Tuning a minibinder against CbiO

The surface covered by this binder is a patch of mostly helices and loops, mixing nonpolar and charged side chains, on the cobalt import ATP-binding protein CbiO from the Asgard group.

Target sequence: MDNVSLKIEQNSIYALIGNNGSGKTTLLRLLVGLLKPDSGSIKIFGEKQNRKKEDLWRIRQRIGFLFQNPDDQLFAPAVGEDVSFGARNLKLPEEEVKKRVDWALKSVDLIDYRNKSPFNLSWGQKKRACLAGLLVLKPDLLILDEPFANLDFKSIKNHLEIIEALRKENEMTILFTTHNLFFVEEWADKMLVLANGGAIFEGIPKDGLASEKVEDLIGSYNKIRELIRKNRV

The starting design is a helical minibinder of 81 residues: PSLAERILEKLRRVDPEFAYIFAEHLTYIDGALTNPNARKEVVREILQIIAKRLYKLAKKHGNDPELIELAEESEEVARRV

Predicted structure:
Amino acid sequence: MDNVSLKIEQNSIYALIGNNGSGKTTLLRLLVGLLKPDSGSIKIFGEKQNRKKEDLWRIRQRIGFLFQNPDDQLFAPAVGEDVSFGARNLKLPEEEVKKRVDWALKSVDLIDYRNKSPFNLSWGQKKRACLAGLLVLKPDLLILDEPFANLDFKSIKNHLEIIEALRKENEMTILFTTHNLFFVEEWADKMLVLANGGAIFEGIPKDGLASEKVEDLIGSYNKIRELIRKNRV
Amino acid sequence: PSLAERILEKLRRVDPEFAYIFAEHLTYIDGALTNPNARKEVVREILQIIAKRLYKLAKKHGNDPELIELAEESEEVARRV
């Protein structure tokens, strides 16, 4: 198995692509220390990850992971209570907890829903509520699993506006997974392609989407576009 | 080790995605079980959801007895809350 070295730089947007649905699982296992590369290291913001086991709670404070299905992440009878769990675990004064929850809900445009049941939210609102729950911990990195799946364009626009504001105001790094290469080409600064426990490409999306190695793994965005254009009247 | 710690350590080995999702909720439970001011209905709901997920995970792992025991203990703690 090839040497695995993964570098995530601050203030960038990374698209993560993996073969047969393995990219996010492999990344999660590496981050929680359950999977080691055969050789090499994982660096986040220039820091080599500690080889000793880390408490998942400490990892979760630095790295927010928003999963595709928000129904798995919402528990409480009210949105504000659901969002507050992380801040309460930091044992902050109640006034600071309230300030962080207010800030997080405002940041995702849900302040007016604080007292509403999470079950009454739309799919997009549920995802934003889950995101607020991550934000109360003030993470350095957000990993977004299929952040635009199952959303109409109005909802995608709202999510992009929220994520871009967070990135700029908090110098937050974004890593997102997607099967939609439009977002890879149009939104990402860098493209990472994982296969068989290793990175087979790291670079700008334009180069990755044109790479034969990447095309062999995930197919050709450009060739599909050309085929469609060629056969349209 | 507390119930939450045992659940989290087991999940790290068999389902790290669930370990990640539930880390903050399990940490909240650790503090809340000894706090008379904790919101009992929230604690109960979290424990019930965790138990349901542990039973589901146990089935995936050949009815793993440790997962079943953790699920049963989570349900019992939820009833006492």

All structures and changes in binding described here are computed, and none has been checked by experiment. Each mutant is compared with its parent, the best design up to that point.

Could E17V cost the binder some of its grip on the target? No, the predicted grip stays about the same, and the parent is kept. In binder helix 2, glutamate lies against target L28 and F67. Valine reaches only F67, and binder E24 stops packing against target R60, apparently at little cost.

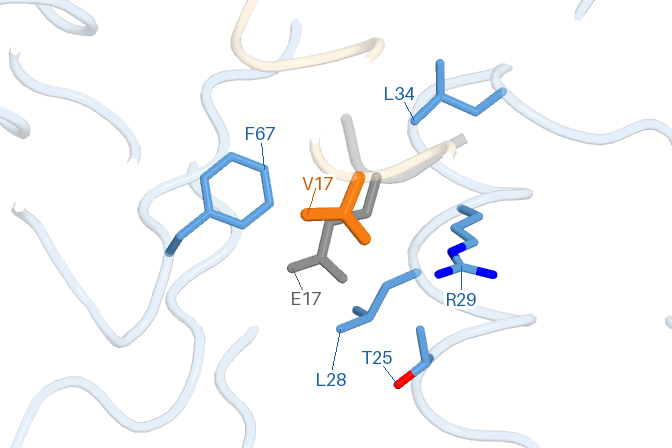
E17V, with the old side chain gray, the new one orange and target residues, including L28, R29 and F67, blue. In every panel, a dashed line is a polar contact in that particular model; only those that persist from model to model count as bonds in the text.

What is the expected binding outcome of T27L? Predicted binding is about unchanged, so threonine stays. This helix 2 position trades a contact with target N89 for one with W57, a reasonable partner for nonpolar leucine. Gains and losses elsewhere seem to balance as well.

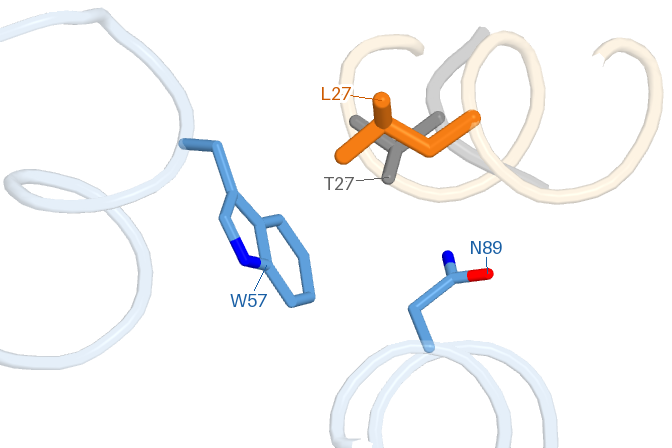
T27L beside target W57 and N89.

How is H25K expected to bind relative to the parent? It is modelled to bind better, and it becomes the new parent. Like histidine, lysine extends from helix 2 against target F75 and F85, but it adds a salt bridge to D82 and a hydrogen bond to the Q73 backbone. Its hydrocarbon stem plausibly suits the rings while its charged tip reaches the polar groups.

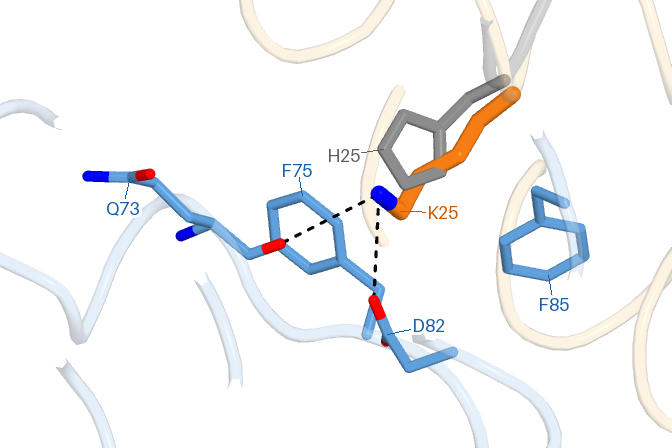
H25K among target Q73, F75, D82 and F85.

Is the predicted effect of R12V on affinity positive, negative or null? Essentially null, and the mutation is not kept. Either side chain at this helix 1 position touches target L34 and L56, suggesting that arginine's charge contributes little here.

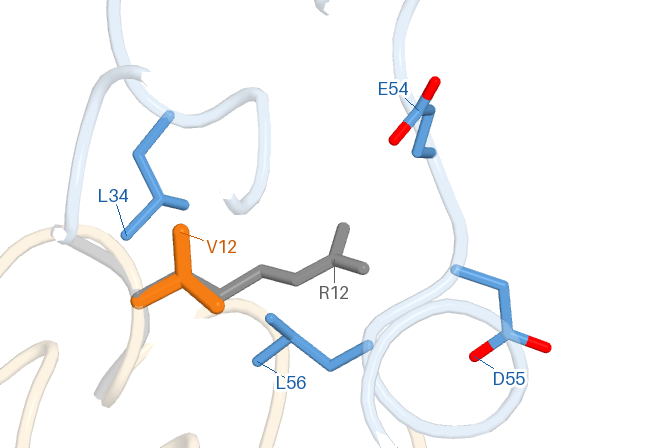
R12V near target L34 and L56.

Is T27N a neutral change for predicted binding? No, it is detrimental. Asparagine gives up threonine's contact with target N89, and binder K25 loses its hydrogen bond to the target Q73 backbone. Unlike leucine, asparagine finds no replacement partner, which may explain the difference.

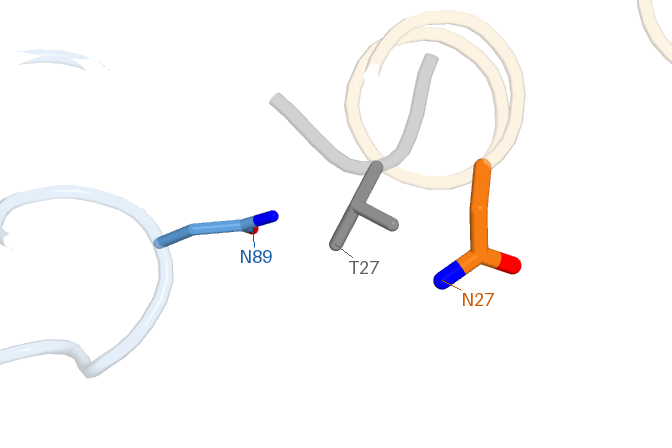
T27N beside target N89.

Could K25Y loosen the binder's hold? Yes, the modelled hold weakens. Tyrosine preserves the contacts with target F75, F85 and the Q73 backbone, but meets D82 with a hydrogen bond in place of a salt bridge. Since histidine also trails lysine, a flexible, positively charged side chain appears to fit better than a ring.

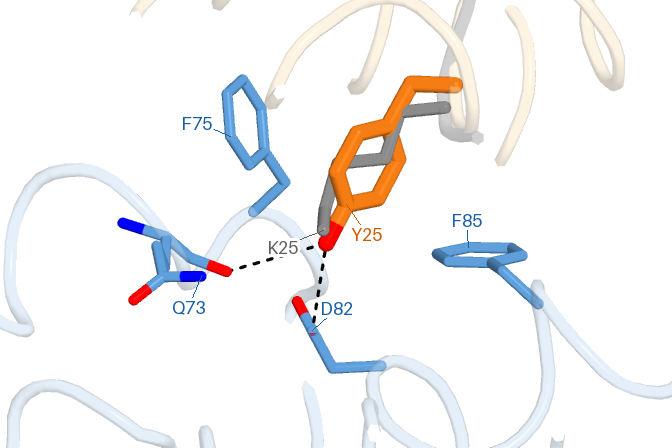
K25Y among target Q73, F75, D82 and F85.

What should we expect of I21Y? Binding is predicted to diminish. Isoleucine in helix 2 nestles against target F67, D72 and Q73. Tyrosine loses D72, and binder K25 no longer bonds to the target Q73 backbone. The ring may be too bulky for this space.

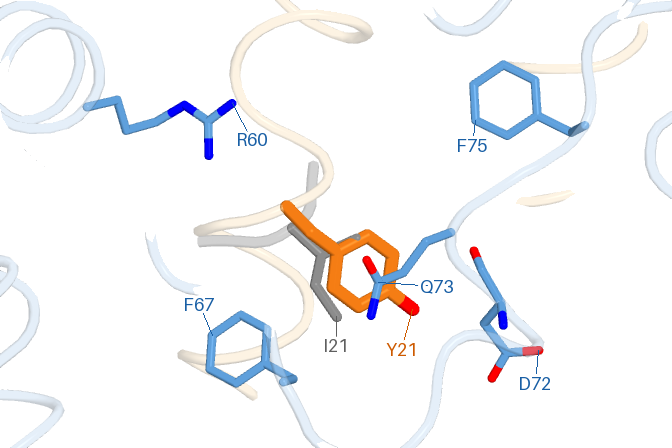
I21Y near target F67, D72 and Q73.

How is Y20R/R39I/I49F likely to compare with the parent? Predicted binding is severely impaired, and the mutant cannot be placed reliably on the target. In the parent, Y20 of helix 2 touches target V32, R60, F65 and F67 and bonds to the I63 and F65 backbone. Binder loop residue R39 pairs with target E81, and I49 of helix 3 meets target F75. Putting a positive charge near R60 and removing the partner of E81 could both hurt, but the mutations cannot be judged separately.

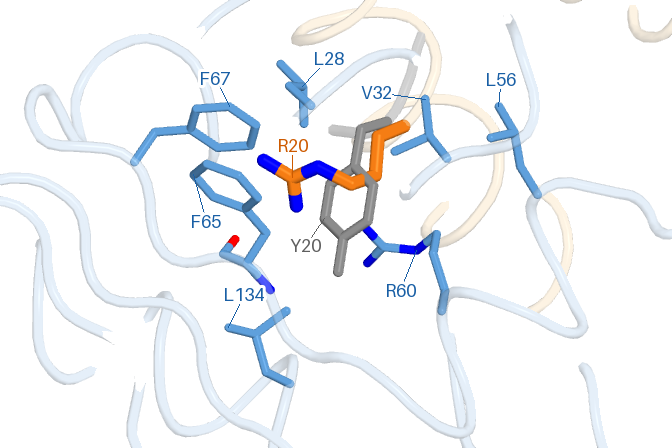
Y20R, with the mutant overlaid on the parent's pose, near target V32, R60, F65 and F67.

Does Y28R have a positive, negative or null effect on computed affinity? Negative. Tyrosine in helix 2 rests on target F85, while its backbone bonds to N89. Arginine merely lies against N89, and binder F22 also loses touch with target F75. The lost aromatic packing is one possible cause.

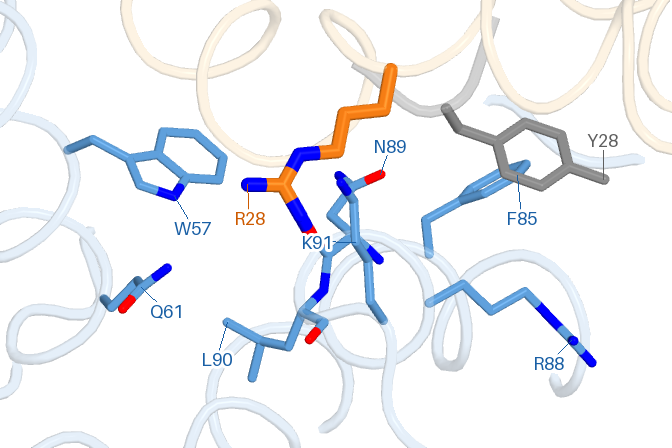
Y28R near target F85, R88 and N89.

Is Y28V neutral as far as binding goes? No, it is predicted to be harmful. Valine retains both the contact with target F85 and the backbone bond to N89, although other contacts lapse, including that of binder V42 with F85. Together with Y28R, this suggests that a broad aromatic face serves this position better.

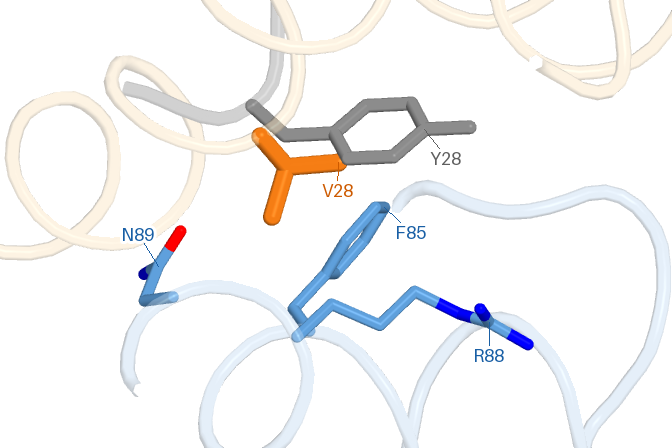
Y28V beside target F85, R88 and N89.

Could F18Q/Y20E/A23E cost the binder some grip? No, the predicted grip tightens greatly, and all three helix 2 mutations pass into the new parent. Position 18, previously without a steady partner, now grazes target D72. Binder E20 gives up tyrosine's packing and backbone bonds, E23 gives up alanine's contact with target L56, and both form salt bridges with target R60. Binder I21 also gains target F75, and binder E45 gains target P77. Matching the charge of R60 is an appealing explanation, though no mutation is tested alone.

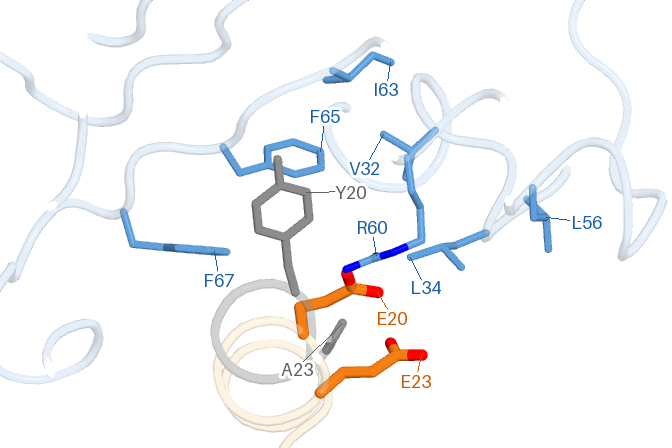
Y20E and A23E near target L56, R60, F65 and F67.

What is the expected outcome of I50A? The predicted binding is much weaker. Isoleucine in helix 3 sits against target F75, which alanine scarcely reaches. Binder I21 also loses F75, and binder I46 loses target A76, so I50 seems to support a whole nonpolar cluster around this target loop.

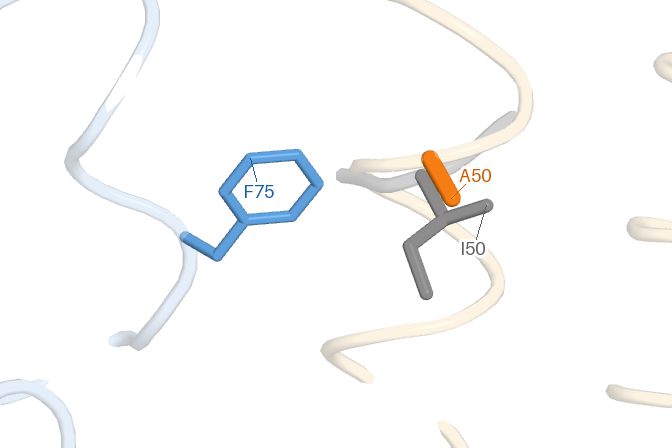
I50A beside target F75.

Where is T27M expected to stand relative to the parent? Likely far below it. Methionine touches target N89 just as threonine does, so the local contacts do not explain the drop. Binder E20 does lose its salt bridge to target R60, which may contribute.

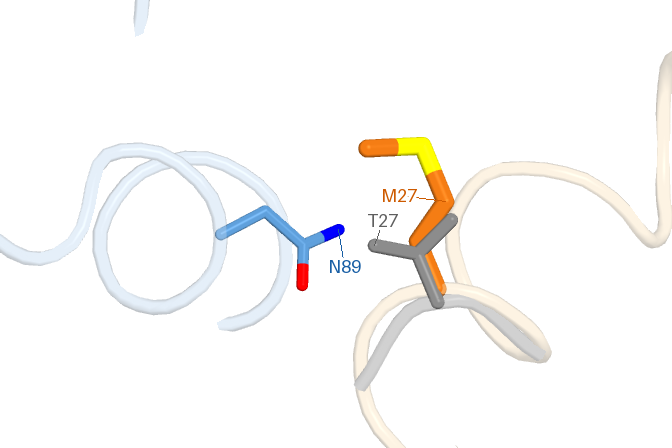
T27M beside target N89.

Is the modelled effect of G31A on affinity positive, negative or null? About null, and the parent stands. Neither residue at this helix 2 position makes lasting contact with the target, so the added methyl group presumably has little to act on.

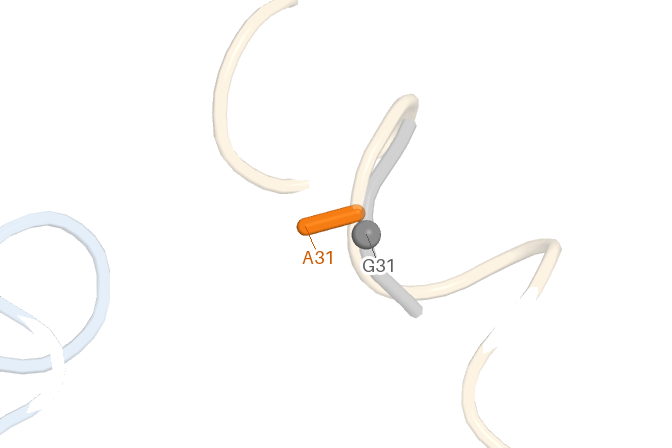
G31A, with no target residue near enough to be drawn.

Is E20D/I21A/R53G a neutral change? No, it is predicted to be very damaging, and no dependable bound arrangement emerges. In the parent, E20 pairs with target R60, I21 touches target F67, D72 and F75, and R53 of helix 3 bonds to the target backbone at D71, D72 and L74. Each replacement shortens a side chain that reaches the target, and glycine can also destabilize a helix, but their shares of the loss are unknown.

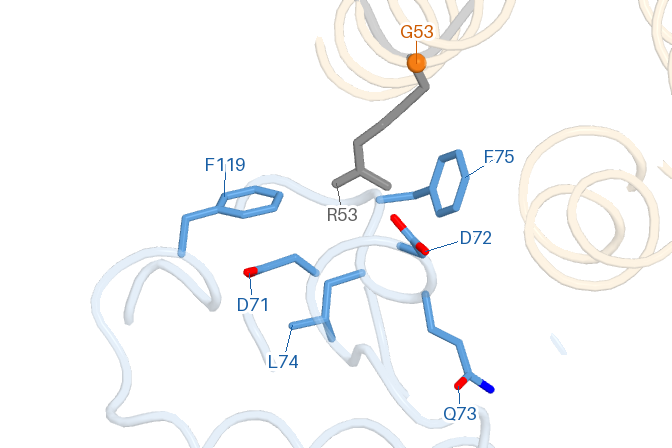
R53G, with the mutant overlaid on the parent's pose, near target D71, D72 and L74.

Might I21V/E45R/I49F weaken the binder's hold? Yes, the computed hold loosens sharply. Binder position 21 exchanges target F75 for Q73. In helix 3, position 45 still touches target P77 despite its reversed charge, while position 49 keeps target F75 and F119 but loses A76. Binder R53 also loses its bonds to the target D72 and L74 backbone. The combination may disturb the fit around F75, with no single mutation clearly responsible.

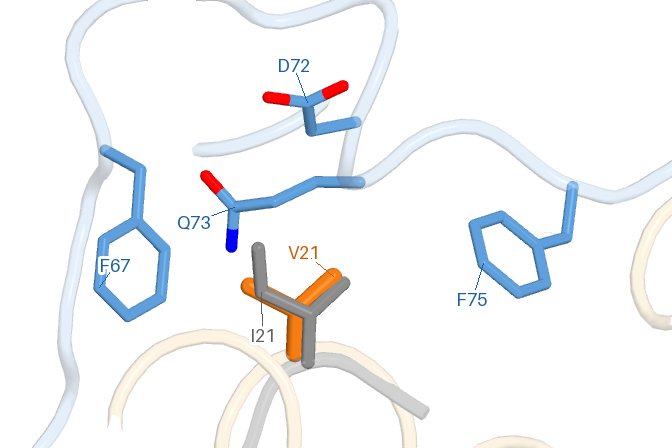
I21V among target F67, D72, Q73 and F75.

What is the expected binding outcome of R53K? Binding is predicted to improve, and the mutation is kept. Lysine retains the hydrogen bonds to the target backbone at D71 and L74, drops the one to D72 and gains packing against F75. Its slimmer end may let it satisfy backbone carbonyls while its stem lies along the ring.

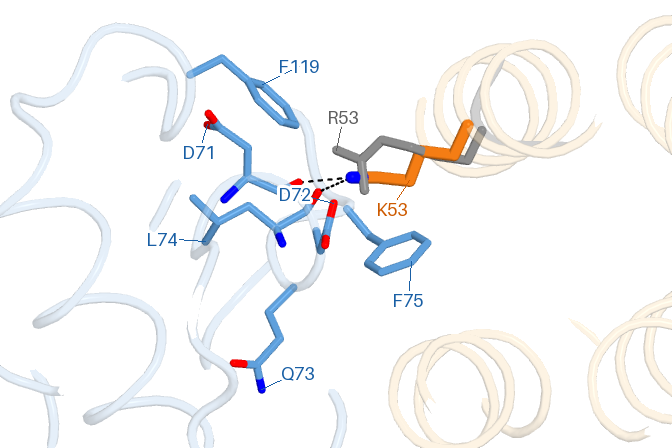
R53K near target D71, D72, L74 and F75.

The best design overall carries F18Q/Y20E/A23E/H25K/R53K. Its interface is modelled with confidence, and it is predicted to bind far better than the start.

Final sequence: PSLAERILEKLRRVDPEQAEIFEEKLTYIDGALTNPNARKEVVREILQIIAKKLYKLAKKHGNDPELIELAEESEEVARRV

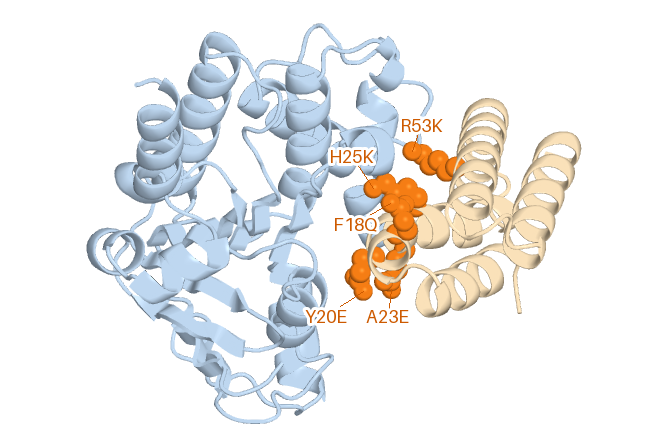
The final complex, with the target pale blue, the binder pale orange and side chains that differ from the start as orange spheres.

The predictions favor a binder that closely surrounds target F75 with nonpolar side chains, here I21, F22, I49 and I50, helped by the stems of K25 and K53. They prefer an aromatic residue at binder position 28 against target F85, and lysine at 53 to bond with the target backbone. Lysine also leads at 25, although its salt bridge to target D82 is absent from the final model. Around this core, the favored design matches charges, with binder E20 and E23 facing target R60 and binder R39 facing target E81, though those positions are varied only in combinations.

Binder positions 12, 17 and 31 tolerate the replacements tried, while 27 accepts threonine or leucine. The predictions argue against asparagine or methionine at 27, tyrosine at 21 or 25, trimming I50 to alanine, and giving up the ring at 28.